The binder covered a mostly helical face of a colicin D immunity protein domain-containing protein from Morganellaceae. On this surface, a tryptophan and a phenylalanine formed a hydrophobic patch, with arginines along one edge and a series of acidic side chains leading into a neighbouring loop.

Target sequence: MYSNSLKLIKLIDAYLEGELLPSDFEKKYIELWRKYRDFDDKGTIKKETQKYLDSIFCAVDAYCSEPSLRDENDLDESGLLFEVNQLNQDWKHIITS

Starting sequence of the 68-residue minibinder: PSERAKRLFRRLRALGVIEDEERIRERAREPEAFLALLRRRAEARGLGEIFASQEERWRRALRKIAAE

Here is the predicted structure of the unmutated complex.
Amino acid sequence: MYSNSLKLIKLIDAYLEGELLPSDFEKKYIELWRKYRDFDDKGTIKKETQKYLDSIFCAVDAYCSEPSLRDENDLDESGLLFEVNQLNQDWKHIITS
Amino acid sequence: PSERAKRLFRRLRALGVIEDEERIRERAREPEAFLALLRRRAEARGLGEIFASQEERWRRALRKIAAE
Repeated sequence: MYSNSLKLIKLIDAYLEGELLPSDFEKKYIELWRKYRDFDDKGTIKKETQKYLDSIFCAVDAYCSEPSLRDENDLDESGLLFEVNQLNQDWKHIITS
Repeated sequence: PSERAKRLFRRLRALGVIEDEERIRERAREPEAFLALLRRRAEARGLGEIFASQEERWRRALRKIAAE
């Protein structure tokens, strides 16, 4: 376990593998992203990876677990999963090409 | 504070642009002024692109908080 960025990547993978409920992923991602923002040395992290982690934060920001609070542009559970999976696939294509 | 305000607070605190949850209902009454403040703080932290991508969503949330 080297940095908060690596912990975020592992957390995203765990979510995509079905190991976390969407609300647990939301809570853990937001807390860990704050640590990543404040403490990680961005000079050691590829720009593409920084953009990936920021984009996942934006997807989490759009997620709303409570239907009564959810707006027309918010994501439900399936929308969050679809969006995070798409961002992960896009990022993996970038870093392996 | 309402659940909507609590949800918004968690997002904004994660960006480091606010520290105090209790003022969100007051600030929601003038959402454009609050968003301008948040933009300045986000830009100062290098988070301007995140702010820009989420700004409309936060504007709608503030309007709904004000209507509560």

All structures and binding effects here were computed predictions, and none was measured in an experiment.

The binder relied mainly on helices 1 and 4. Its A14, L15, L47 and I50 lay over the patch made by target W33 and F57, while its R7, R11, Q54 and W58 gathered around target D61. Each mutant was made from the best design so far and compared with it, and mutations always refer to the binder.

I50V, in helix 4, left predicted affinity about the same. Isoleucine had touched target W33, D54, F57 and C58, whereas the shorter valine reached only D54 and F57. New contacts elsewhere, including a salt bridge from binder R45 to target D38, may have compensated. The starting design was retained.

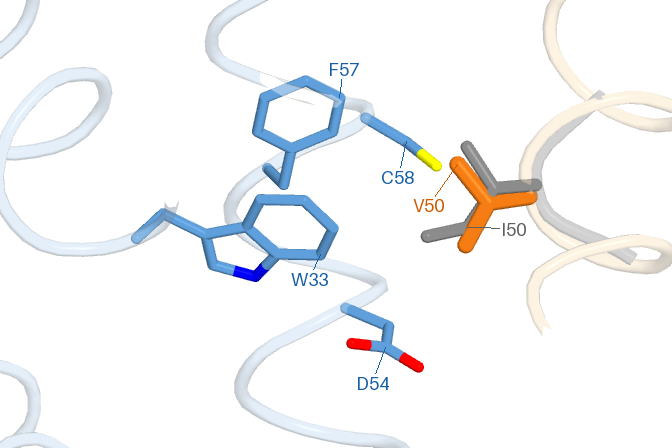
I50V beside target W33, D54, F57 and C58, with the old side chain in gray, the new one in orange and target residues in blue. In every panel, a dashed line is a polar contact in that particular model; the text follows the consensus of the predictions, so the two can differ.

R13K+A14V, in helix 1, was inferior by the score. Lysine gave up the arginine's contact with the like-charged target R34. Valine kept target F57 and added I30, but the backbone hydrogen bond from position 14 to target R37 disappeared. Either mutation could have been responsible.

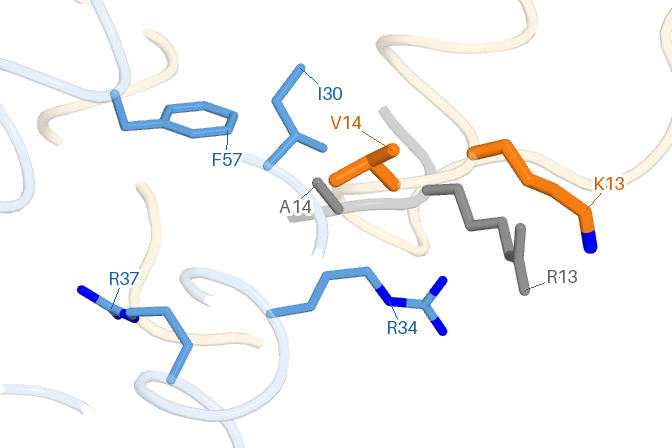
R13K+A14V with target I30, R34, R37 and F57.

With R23I, in helix 2, predicted affinity increased. Neither side chain made a lasting contact with the target, and binder L47 lost its contact with target W33, so the interface did not explain the gain. R23I was carried forward.

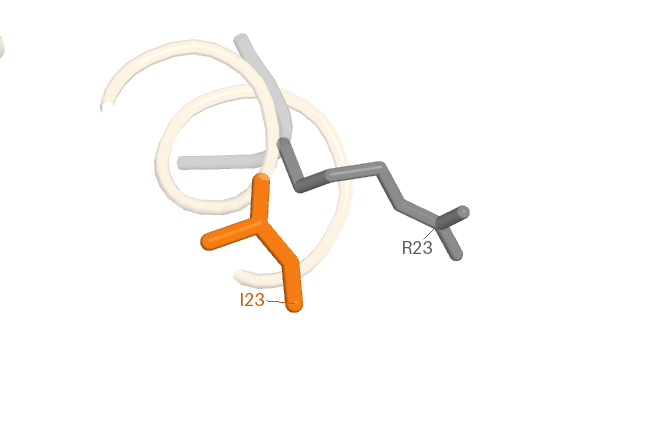
R23I, with no target residue near enough to be drawn.

R57E, in helix 4, was expected to reduce affinity greatly. Arginine had formed salt bridges with target D61 and D74, lain against A62 and hydrogen-bonded to the backbone of N73. The mutant could not be placed reliably on the target, but repulsion between glutamate and the two aspartates was a plausible cause.

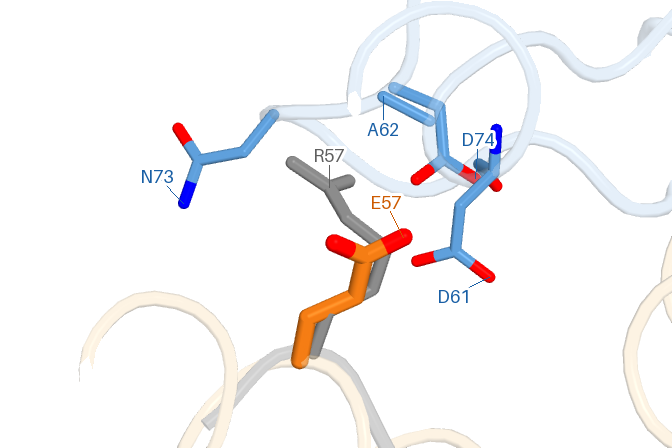
R57E laid onto the earlier design's pose, with target D61, A62, N73 and D74.

At the same position, R57H scored about level with the best design so far and was not kept. Histidine retained only the contact with target A62, while binder L47 regained target W33. The arginine's salt bridges thus seemed dispensable, at least with a largely neutral replacement.

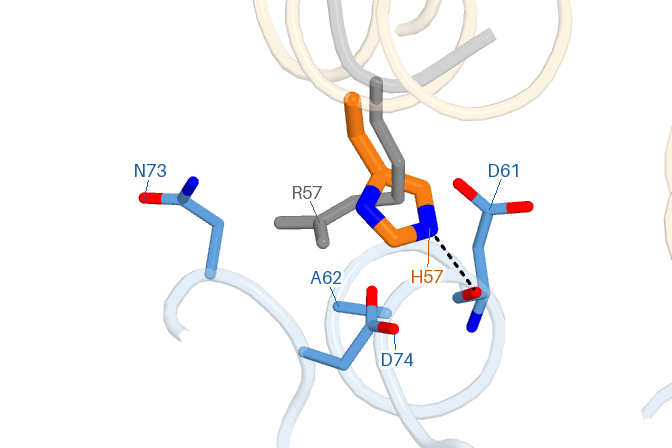
R57H with target D61, A62, N73 and D74.

Predicted affinity decreased sharply with A14Y, in helix 1. Alanine had sat against target F57, but tyrosine lay against I30, E31 and R34 instead. Binder I50 also lost target F57, and binder Q54 lost its hydrogen bond to target D61. The ring probably could not fit where the methyl group had been, and so disturbed the wider interface.

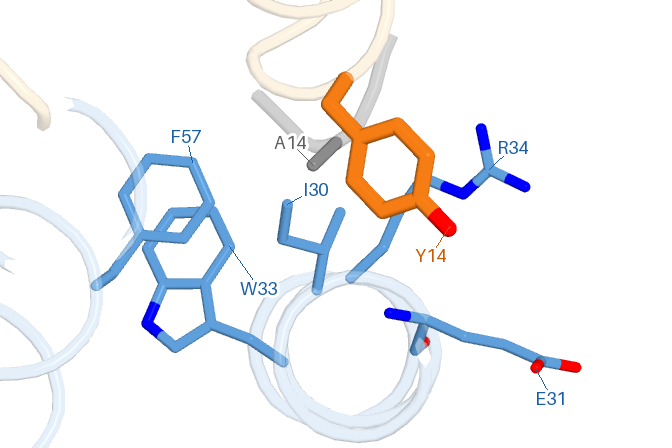
A14Y among target I30, E31, W33, R34 and F57.

R4I+R57K was far inferior by the score. In helix 1, isoleucine still touched target L69 but could not donate the arginine's hydrogen bond to its backbone. In helix 4, lysine kept a salt bridge to target D61 but lost N73 and D74. Since histidine had lost those too at no evident cost, their loss alone seemed an insufficient explanation, and neither mutation was isolated.

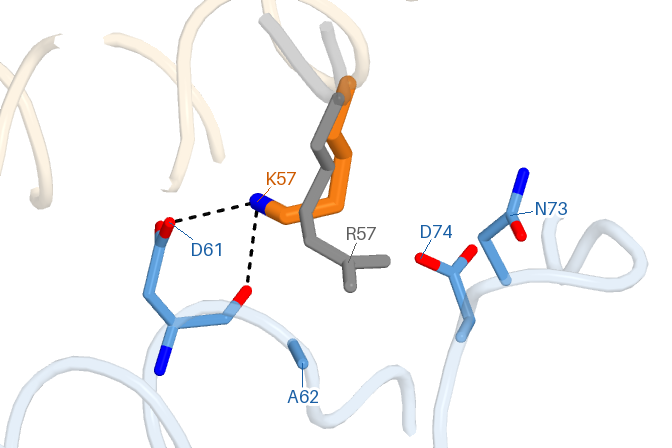
The R57K mutation of this pair, with target D61, A62, N73 and D74.

For R11L+R13A, both in helix 1, predicted affinity decreased. Binder R11 had made salt bridges to target E26 and D61 and hydrogen bonds to the backbone of V60, D61 and Y63, whereas leucine merely rested against D61. Alanine at 13 exchanged the contact with target R34 for a backbone hydrogen bond to R37. Loss of the polar network was the likelier cause, although the mutations were tested only together.

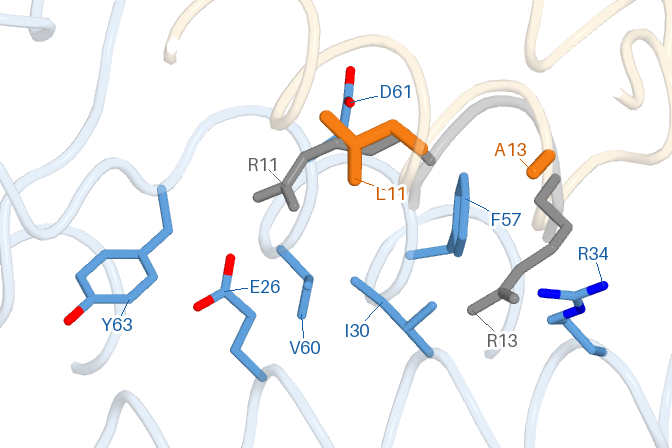
R11L+R13A with target residues including E26, R34, V60, D61 and Y63.

A14M+L47I was expected to reduce affinity by a wide margin. Isoleucine at 47, in helix 4, touched target R37 as leucine had. Methionine at 14 left target F57 for I30, E31 and R34, just as tyrosine had, which suggested that bulk at 14 was again the problem.

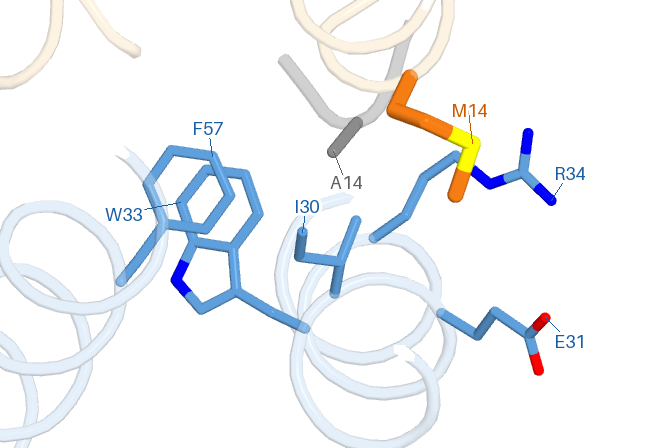
The A14M mutation of this pair, with target I30, E31, W33, R34 and F57.

L15M+I50V was superior by the score, and both mutations joined R23I in the best design so far. Methionine in helix 1 kept leucine's contacts with target W33 and F57, valine gave up W33 and C58, and binder L47 returned to W33. A flexible methionine may have fitted the aromatic rings more closely. I50V had been neutral in the starting design, which pointed to L15M or to the combination.

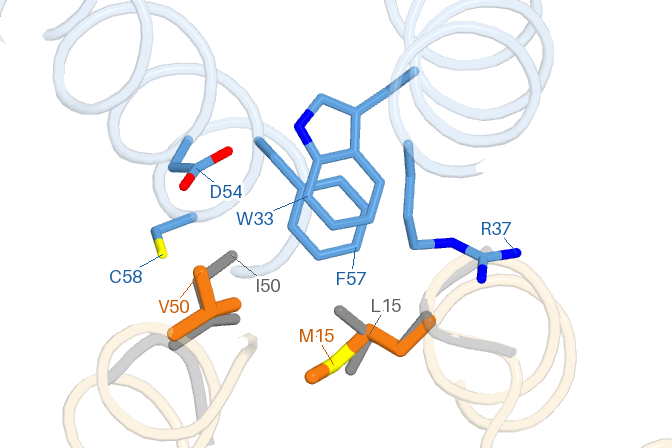
L15M+I50V with target W33, R37, D54, F57 and C58.

A large decrease in predicted affinity followed R4E+L47K. Glutamate at 4 lost the hydrogen bond to the backbone of target L69 and only grazed that residue. Lysine at 47 stayed on target W33 but left R37 for a salt bridge with target D54.

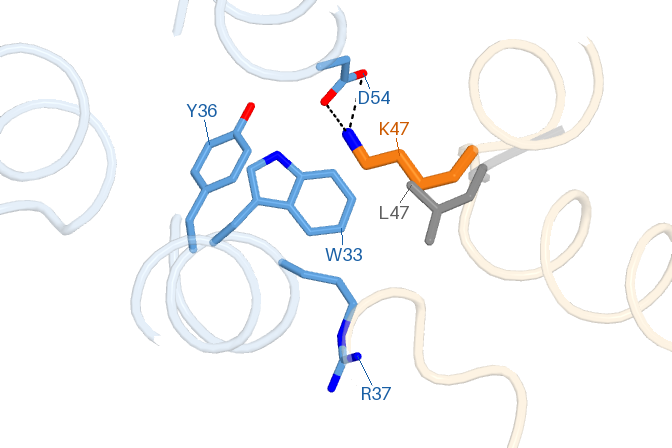
The L47K mutation of this pair, with target W33, Y36, R37 and D54.

L47K alone was inferior by the score, though less so than the pair. Lysine again traded target R37 for the salt bridge with D54, which perhaps did not repay the cost of stripping water from a charge beside the hydrophobic patch. The comparison implied that R4E had added harm of its own.

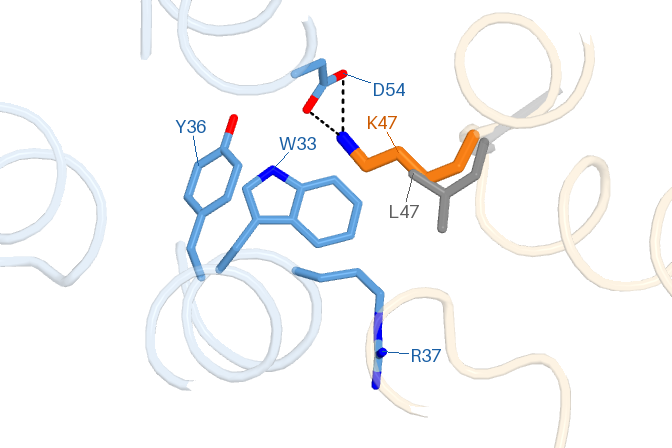
L47K with target W33, Y36, R37 and D54.

When R57E was made in the design now carrying L15M+I50V, predicted affinity again decreased steeply. The arginine's contacts with target A62, N73 and D74 vanished, and glutamate sat close to the negative charge of target D61. Given that histidine had been tolerated, repulsion was a better explanation than the missing bonds.

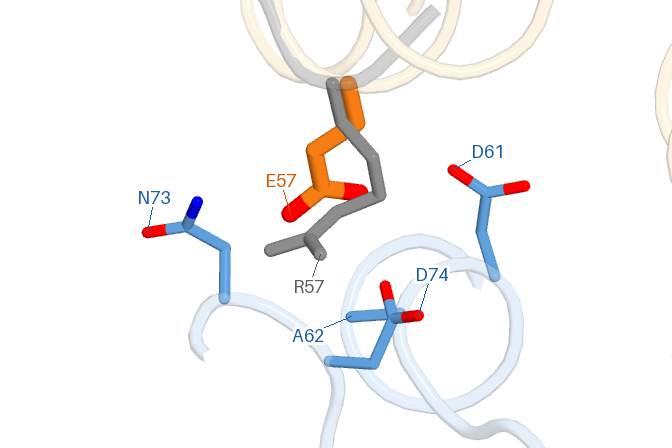
R57E with target D61, A62, N73 and D74.

Q54R, in helix 4, was expected to enhance affinity and was carried forward. Like glutamine, arginine lay against target C58 and D61 and hydrogen-bonded to the C58 backbone, but it turned the hydrogen bond with D61 into a salt bridge. The added positive charge probably suited this acidic site, even though binder R57 no longer rested against D61.

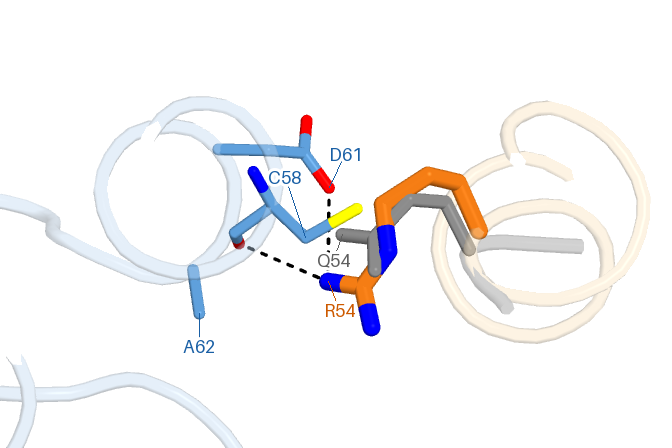
Q54R with target C58, D61 and A62.

A14E+W58Y decreased predicted affinity. Tyrosine in helix 4 preserved both tryptophan's packing and its hydrogen bond with target D61. Glutamate at 14, however, left target W33 and F57 for I30, and binder R4 and R7 each lost an interaction. This made position 14 the likelier source, without clearing W58Y.

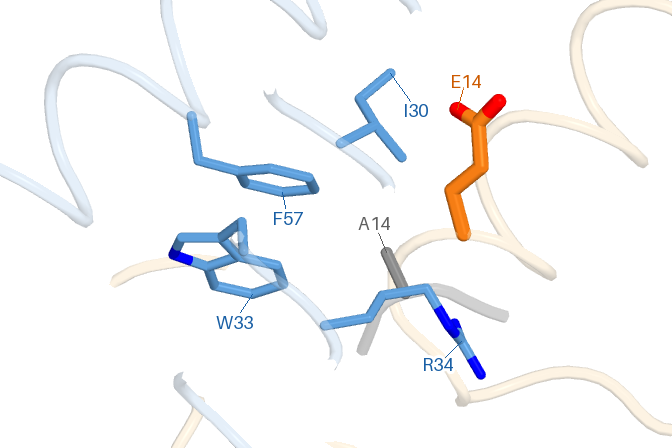
The A14E mutation of this pair, with target I30, W33, R34 and F57.

R4H+M15V made no clear difference to the score and was not adopted. Histidine touched target L69 without the backbone hydrogen bond, and valine kept target F57 but not W33. Gains elsewhere, including a salt bridge from binder R10 to target E26, may have offset these losses.

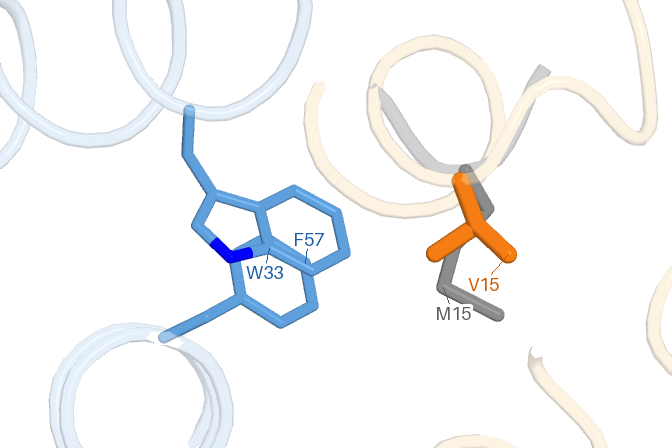
The M15V mutation of this pair, with target W33 and F57.

S53W, in helix 4, was far inferior by the score. Serine had scarcely reached target C58, whereas tryptophan pressed against K51, D54 and C58, and the salt bridge from binder E19 to target R34 was lost. The large ring may have shifted the binder, costing more than its added contact was worth.

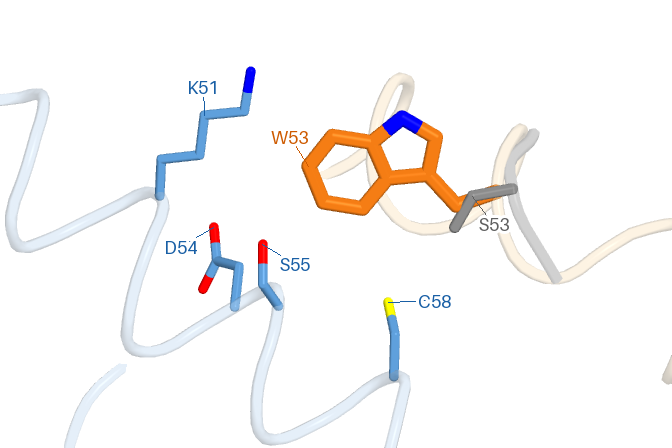
S53W with target K51, D54, S55 and C58.

The best design overall carried L15M+R23I+I50V+Q54R. It was far superior to the starting design by the score, and its interface was predicted with confidence.

Final sequence: PSERAKRLFRRLRAMGVIEDEEIIRERAREPEAFLALLRRRAEARGLGEVFASREERWRRALRKIAAE

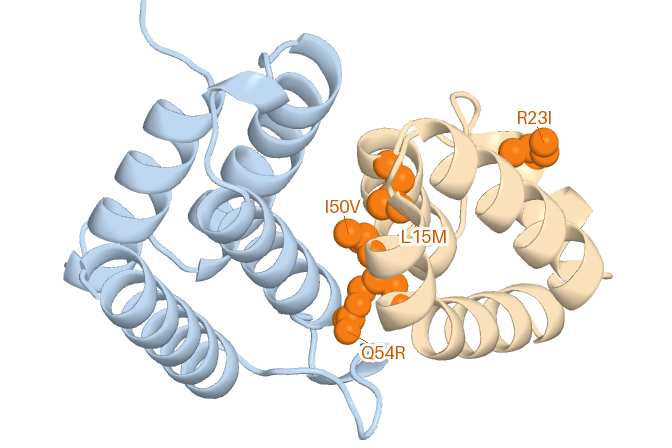
The final complex, with the target in pale blue, the binder in pale orange and the side chains that differ from the start as orange spheres.

Taken together, the predictions favored positive charges and hydrogen-bond donors facing the target's acidic region. Binder R11 and R54 formed salt bridges with target D61, supported by hydrogen bonds from binder R7 and W58. Further along, binder R4, R57 and K64 held target L69, D74 and D71, respectively. Histidine was tolerated at 57, and at 4 alongside M15V, but glutamate was disfavored at both.

Over target W33 and F57, the predictions favored nonpolar side chains of suitable size: a small alanine at binder position 14, methionine at 15 paired with valine at 50, and leucine at 47. Isoleucine at 23 was also preferred, for reasons the contacts did not reveal. They weighed against enlarging position 14, since every mutant that did so was inferior, and against lysine at 47, tryptophan at 53 and, less certainly, replacing the arginine at 11 with a nonpolar residue.